Mutating a minibinder against a Pseudomonas AsnC family regulator

The target was a transcriptional regulator of the AsnC family from Pseudomonas, possibly a single domain of it. Its binding site comprised one face of a helix and the neighboring strands and loops.

Target sequence: MHTQTRLDRIDIAILAHLQQDSSLTNAALADKVNLSPSPCYIRVKRLEKNGYILRYSATLNIAKIAGSLTIYSEVELDEHRKESFQRFESTVRTYQDLQECHMVTGKIDYVLKFVCKSVVEYQAIMDELLQRNVGVARFYTFFVTRTVFQREGVDLQALLTPGNA

Starting minibinder, 88 residues: GKQDKILKYIDKVVPEDKREEAKKKVKEKDVNGVAAIQNSKGRKEVQVILFKKDDGGNDTPLFVVPVKAESKEESKEILKEAAEILNQ

A model of the two together, with the target as the first chain:
Amino acid sequence: MHTQTRLDRIDIAILAHLQQDSSLTNAALADKVNLSPSPCYIRVKRLEKNGYILRYSATLNIAKIAGSLTIYSEVELDEHRKESFQRFESTVRTYQDLQECHMVTGKIDYVLKFVCKSVVEYQAIMDELLQRNVGVARFYTFFVTRTVFQREGVDLQALLTPGNA
Amino acid sequence: GKQDKILKYIDKVVPEDKREEAKKKVKEKDVNGVAAIQNSKGRKEVQVILFKKDDGGNDTPLFVVPVKAESKEESKEILKEAAEILNQ
Repeated sequence: MHTQTRLDRIDIAILAHLQQDSSLTNAALADKVNLSPSPCYIRVKRLEKNGYILRYSATLNIAKIAGSLTIYSEVELDEHRKESFQRFESTVRTYQDLQECHMVTGKIDYVLKFVCKSVVEYQAIMDELLQRNVGVARFYTFFVTRTVFQREGVDLQALLTPGNA
Repeated sequence: GKQDKILKYIDKVVPEDKREEAKKKVKEKDVNGVAAIQNSKGRKEVQVILFKKDDGGNDTPLFVVPVKAESKEESKEILKEAAEILNQ
């Protein structure tokens, strides 16, 4: 459990606004958090320097730009040793179509998210992973047919509320 | 055409209890693509994917059927036959 002894309420408000719209000018952000521009700027730079803000990026409407498939894969490894996990993880990191790789609890070891151009492209990636010596026992594939919704960001205030959970 | 070959493929490789549903999807959704993915090295588990490829080359996966082959050799034939149909 981490305490938030280094973030105050203003810092949290800055993070919440930037999470929703990082294109805000410093003046607009300062106004939203009831600061003058200079102290707001100093706080934002401190948040960046201290690693609370990792990067700025755009969220793209990929479906409007190009055809693509979103695919989730469940992965089981045949051995559950540190070396086996490390080998698998270092290997799959090299696949650019692999957008997310999560180690999970339960009967399976990983959940992967791919964004691929075609079924055949995905098939080729999976065939290659089975041929490589990375310890895969089984994959199981789910094609996303419709994204019902997808949120950006989290409710920081709810996460930081003490004790009641 | 391709649909006829896909329908014959379904009769050959898809489990009996899923055949009619798969064939219905092929006809109703204009399926013109089939692929098979081996789920495990050395195991006889395969996922068969029925999809529509549009004029722009975009794939829409419509039906996925797990198939358990009787041997590793049969599993490879399941993949090979799907690839042959797709590449015509």

At the outset, binder residues A36 and I37 lay against the target helix near Q123, while N39, E45 and Q47 followed the target strand from R138 to T141. Binder residues I49, F51, D59, P61 and V64 covered a nonpolar patch formed by target L69, V119 and F143.

All structures and binding outcomes described here were computed, not measured. Each variant was made from, and compared with, the best design up to that point, called the parent.

The mutation A36S left the binder with weaker predicted affinity. The backbone hydrogen bond from this strand position to target Q123 survived, but binder N39 no longer rested against target F139. The added hydroxyl found no new target partner and may have disturbed the local fit.

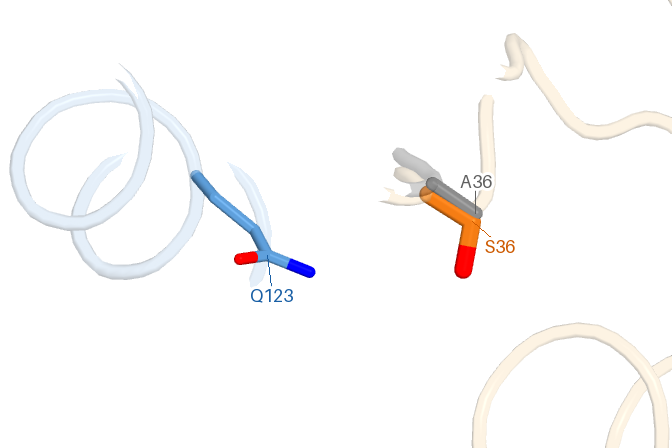
Binder mutation A36S beside target Q123, with the old side chain in gray, the new one in orange and the target in blue. In every panel, a dashed line is a polar contact in that particular model; some don't hold up in repeat predictions, and the text doesn't count them.

The double mutant D59N and L86E looked like a large step backward in the prediction. In the parent, binder D59 lay against target S118 and V119 and hydrogen-bonded to the V119 backbone, whereas L86, on a binder helix, only grazed target V120. The variant could not be placed reliably on the target, and the effects of the two mutations could not be separated.

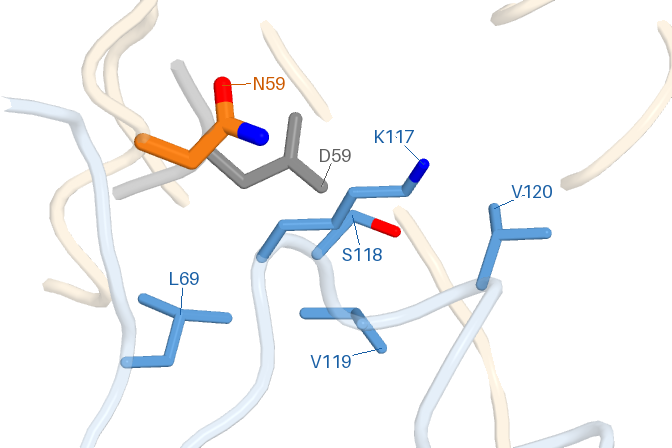
Binder mutation D59N near target L69, S118, V119 and V120.

Variant I37T, modelled against the target, showed a loss in affinity. Isoleucine had contacted target Y122 and Q123; threonine met Q123 and F139 instead, and binder Q47 lost its packing against target T141. A smaller, more polar side chain probably suited these aromatic surroundings less well.

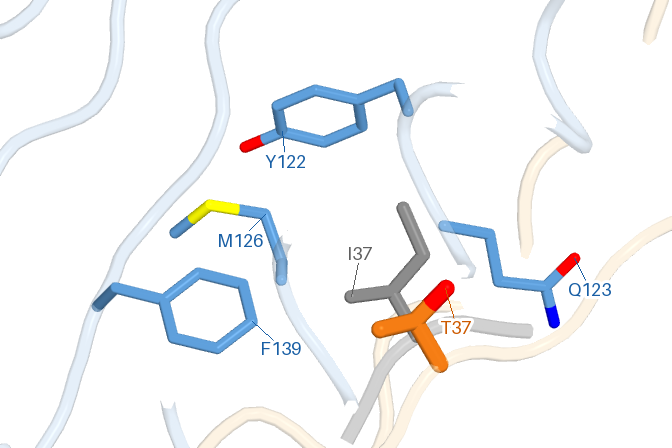
Binder mutation I37T among target Y122, Q123, M126 and F139.

When the binder was modified by N39Y and D59M, its predicted affinity fell sharply. Binder loop residue N39 had paired backbone to backbone with target F139, and D59 had bonded to the backbone of target V119. No dependable binding arrangement emerged for the variant. Either bulkier replacement could have crowded a close polar contact.

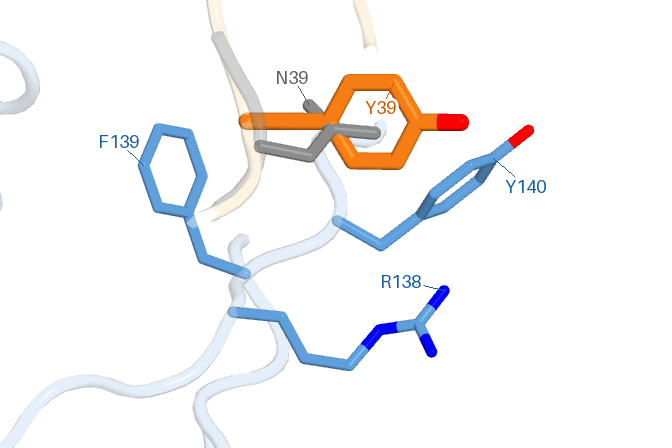
Binder mutation N39Y beside target R138, F139 and Y140.

E70K made the design a stronger binder in the prediction. Neither glutamate nor lysine at this loop position touched the target consistently, although binder D59 gained packing against target L69. The contacts did not clearly explain the benefit of reversing the charge. The variant became the parent.

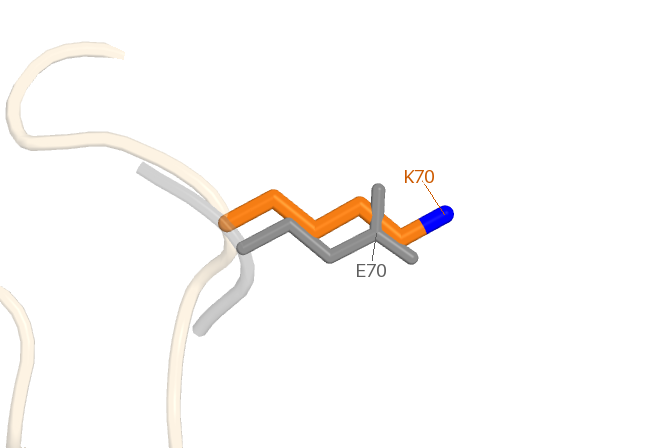
Binder mutation E70K, with no target residue close enough to draw.

The Q47E mutant appeared to improve computed binding. Like the parent's glutamine, glutamate on this strand lay across target Y140 and T141 and hydrogen-bonded to both the backbone and side chain of T141. Since the shape and contacts were preserved, the gain may have come from the carboxylate being a stronger hydrogen-bond acceptor than the amide. Q47E was carried forward with E70K.

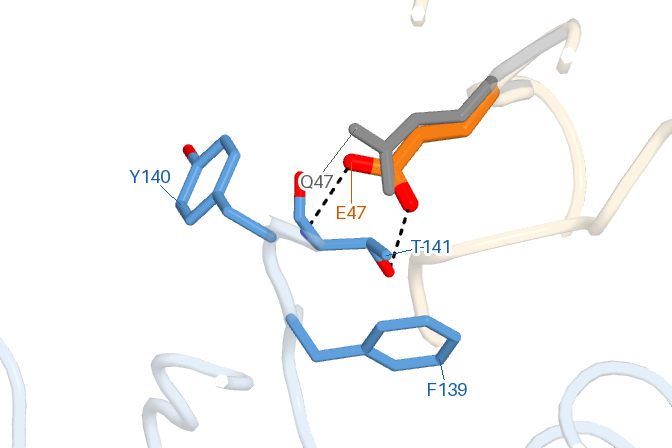
Binder mutation Q47E beside target F139, Y140 and T141.

Variant N39A registered a loss in predicted affinity. Alanine preserved the backbone pairing and packing with target F139, but could not supply the hydrogen bond that the parent's asparagine side chain made to the F139 backbone. Binder R43 also lost its contacts with target D127 and L130. The asparagine amide thus seemed to help fasten this loop to the target strand.

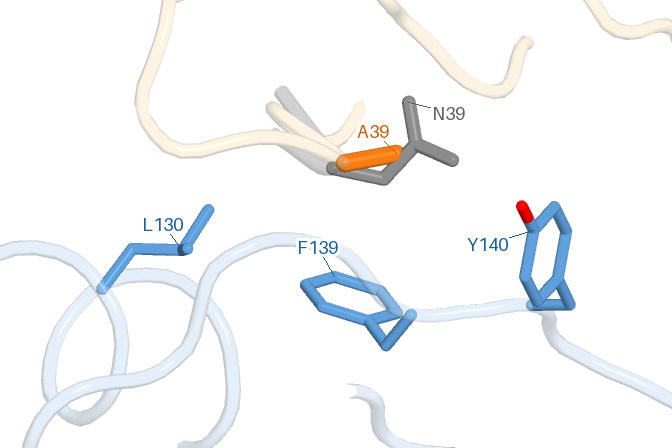
Binder mutation N39A near target L130, F139 and Y140.

With K53R introduced, the binder's modelled affinity held steady. Lysine at this strand position had no lasting contact with the target, and arginine merely brushed target S118 and V120. So marginal a contact, with the charge unchanged, apparently added little, and the parent was retained.

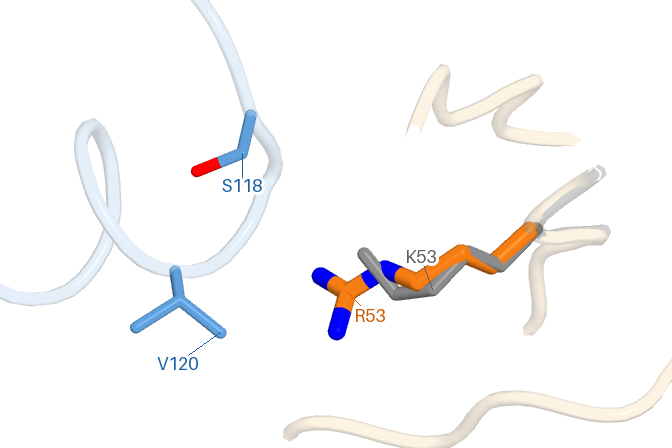
Binder mutation K53R near target S118 and V120.

R43K left an equally good binder, according to the prediction. The loop arginine had formed a salt bridge with target D127 and leaned on target L130, while lysine kept neither interaction. These contacts therefore seemed dispensable, perhaps because exposed salt bridges compete with water. This also pointed to the missing hydrogen bond as the likelier cost of N39A. The parent kept R43.

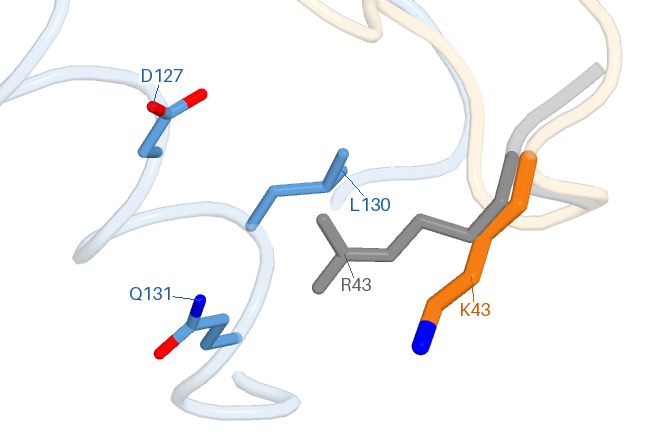
Binder mutation R43K beside target D127, L130 and Q131.

The D59H mutant looked like a step backward in modelled binding. Histidine still contacted target S118 and V119 and bonded to the V119 backbone, but it lost touch with target L69. A compact, negatively charged aspartate may have suited this spot at the start of the target helix, where backbone NH groups are typically exposed, better than a largely neutral ring.

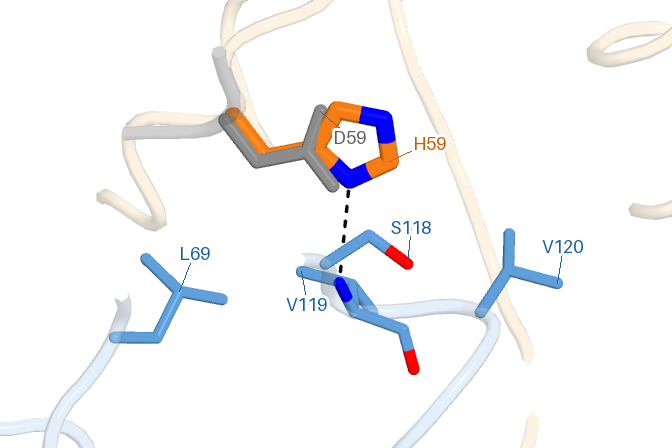
Binder mutation D59H among target L69, S118, V119 and V120.

Variant E45D, assessed against the target, showed no change in predicted affinity. Aspartate maintained the salt bridge from this binder strand to target R138 despite being a methylene group shorter. The flexible arginine could presumably reach either acid. E45 stayed in the parent.

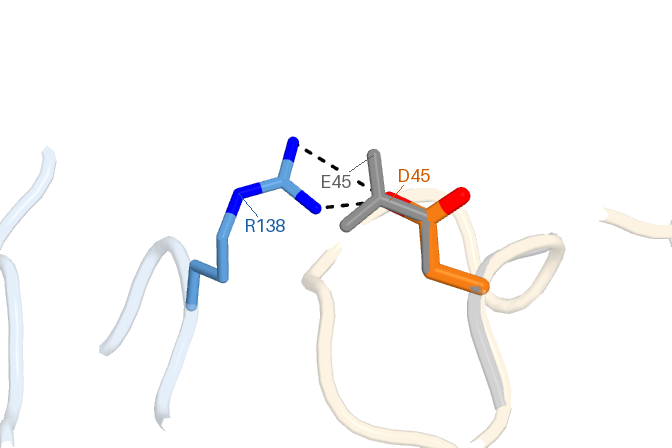
Binder mutation E45D beside target R138.

When G42D and P61D were introduced together, computed affinity rose. Neither new loop aspartate held a steady contact with the target. Glycine had made none either, but proline had covered target L69 and F143, a role that passed to binder L62. At target R138, binder E45 gained packing as binder S40 lost it. The leucine may have covered the nonpolar patch better, although neither mutation could be credited alone. Both entered the parent.

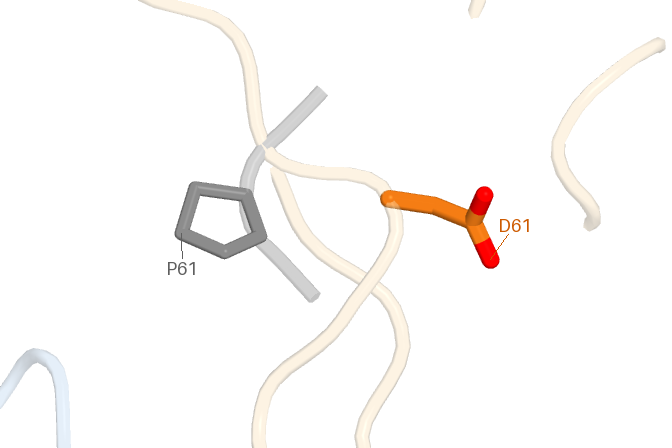
Binder mutation P61D, with the old binder laid onto the new pose and no target residue close enough to draw.

Together, I37M and N39A produced a binder predicted to be weaker. Methionine kept isoleucine's contacts with target Q123 and F139 and also reached Y122 and T141. Alanine again lacked the side-chain bond to the target F139 backbone, and binder R43 let go of target D127 and L130. The wider packing did not rescue a design carrying N39A, but the effect of I37M alone remained unknown.

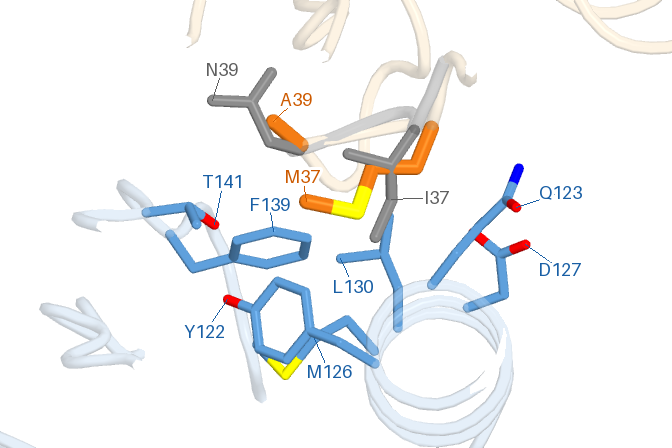
Binder mutations I37M and N39A near target Y122, Q123, L130, F139 and T141.

The mutant combining N39A and F51Y appeared to be a setback for predicted binding. Tyrosine lay against target V119 just as phenylalanine had, while the asparagine's side-chain bond and the binder R43 contacts disappeared again. New packing elsewhere, including binder Q38 against target L130 and binder L86 against target V120, did not compensate. The result was consistent with the earlier cost of N39A and revealed little about F51Y.

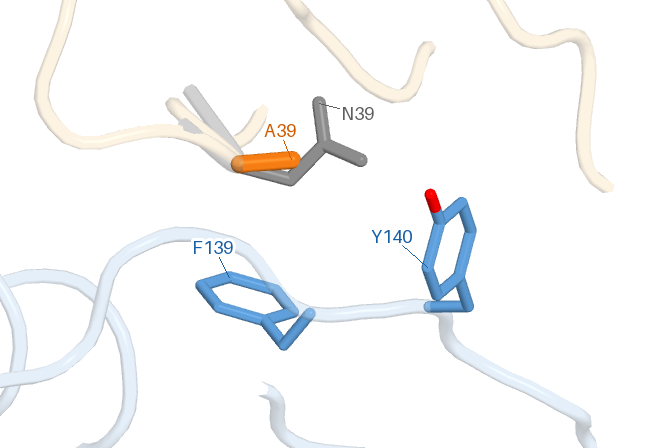
Binder mutation N39A beside target F139 and Y140.

The variant with A36Y and D59V showed a large loss in computed affinity. Binder A36 had made a backbone hydrogen bond to target Q123, and D59 had engaged target L69, S118 and V119. No trustworthy complex was obtained for the variant. Tyrosine may have been too large to sit against the helix, and valine's side chain could not hydrogen-bond, but the contribution of each was unresolved.

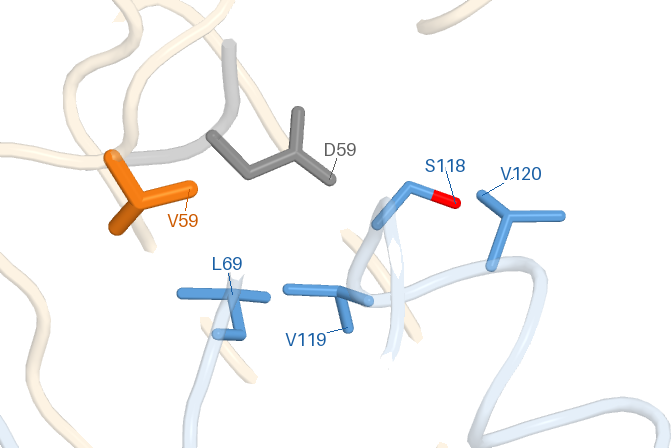
Binder mutation D59V among target L69, S118, V119 and V120.

The best design overall carried G42D, Q47E, P61D and E70K. It was predicted to bind far better than the starting design, and its interface was modelled with confidence.

Final sequence: GKQDKILKYIDKVVPEDKREEAKKKVKEKDVNGVAAIQNSKDRKEVEVILFKKDDGGNDTDLFVVPVKAKSKEESKEILKEAAEILNQ

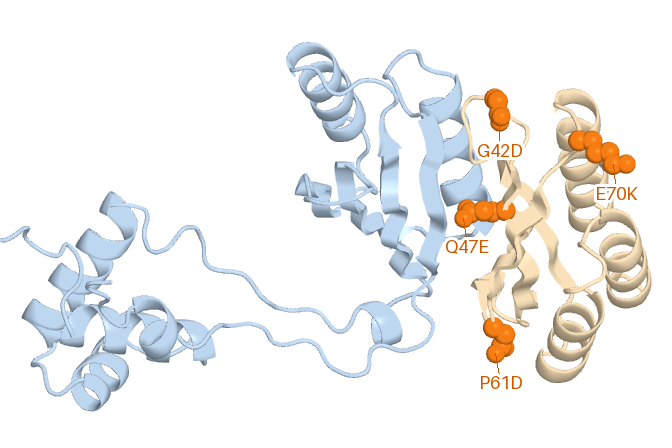
The final complex, with the target in pale blue, the binder in pale orange and side chains that differ from the start as orange spheres.

Along the target strand, the predictions favored polar side chains able to bond to the backbone: asparagine at binder position 39 for target F139, and glutamate at 47 for target T141. Either acid served at binder position 45, opposite target R138. Binder K41, which was never varied, added a salt bridge to target D78 and backbone pairing with A137, whereas the salt bridge from binder R43 appeared optional.

Against the target helix, the predictions favored a small alanine at binder position 36, a nonpolar isoleucine at 37 and aspartate at 59. Hydrophobic binder residues I49, F51, L62 and V64 covered target L69, V119 and F143, though none was mutated on its own. The changes to avoid were small polar replacements at binder positions 36 and 37 and the loss of N39 or D59, since every variant lacking either residue was predicted to bind more weakly.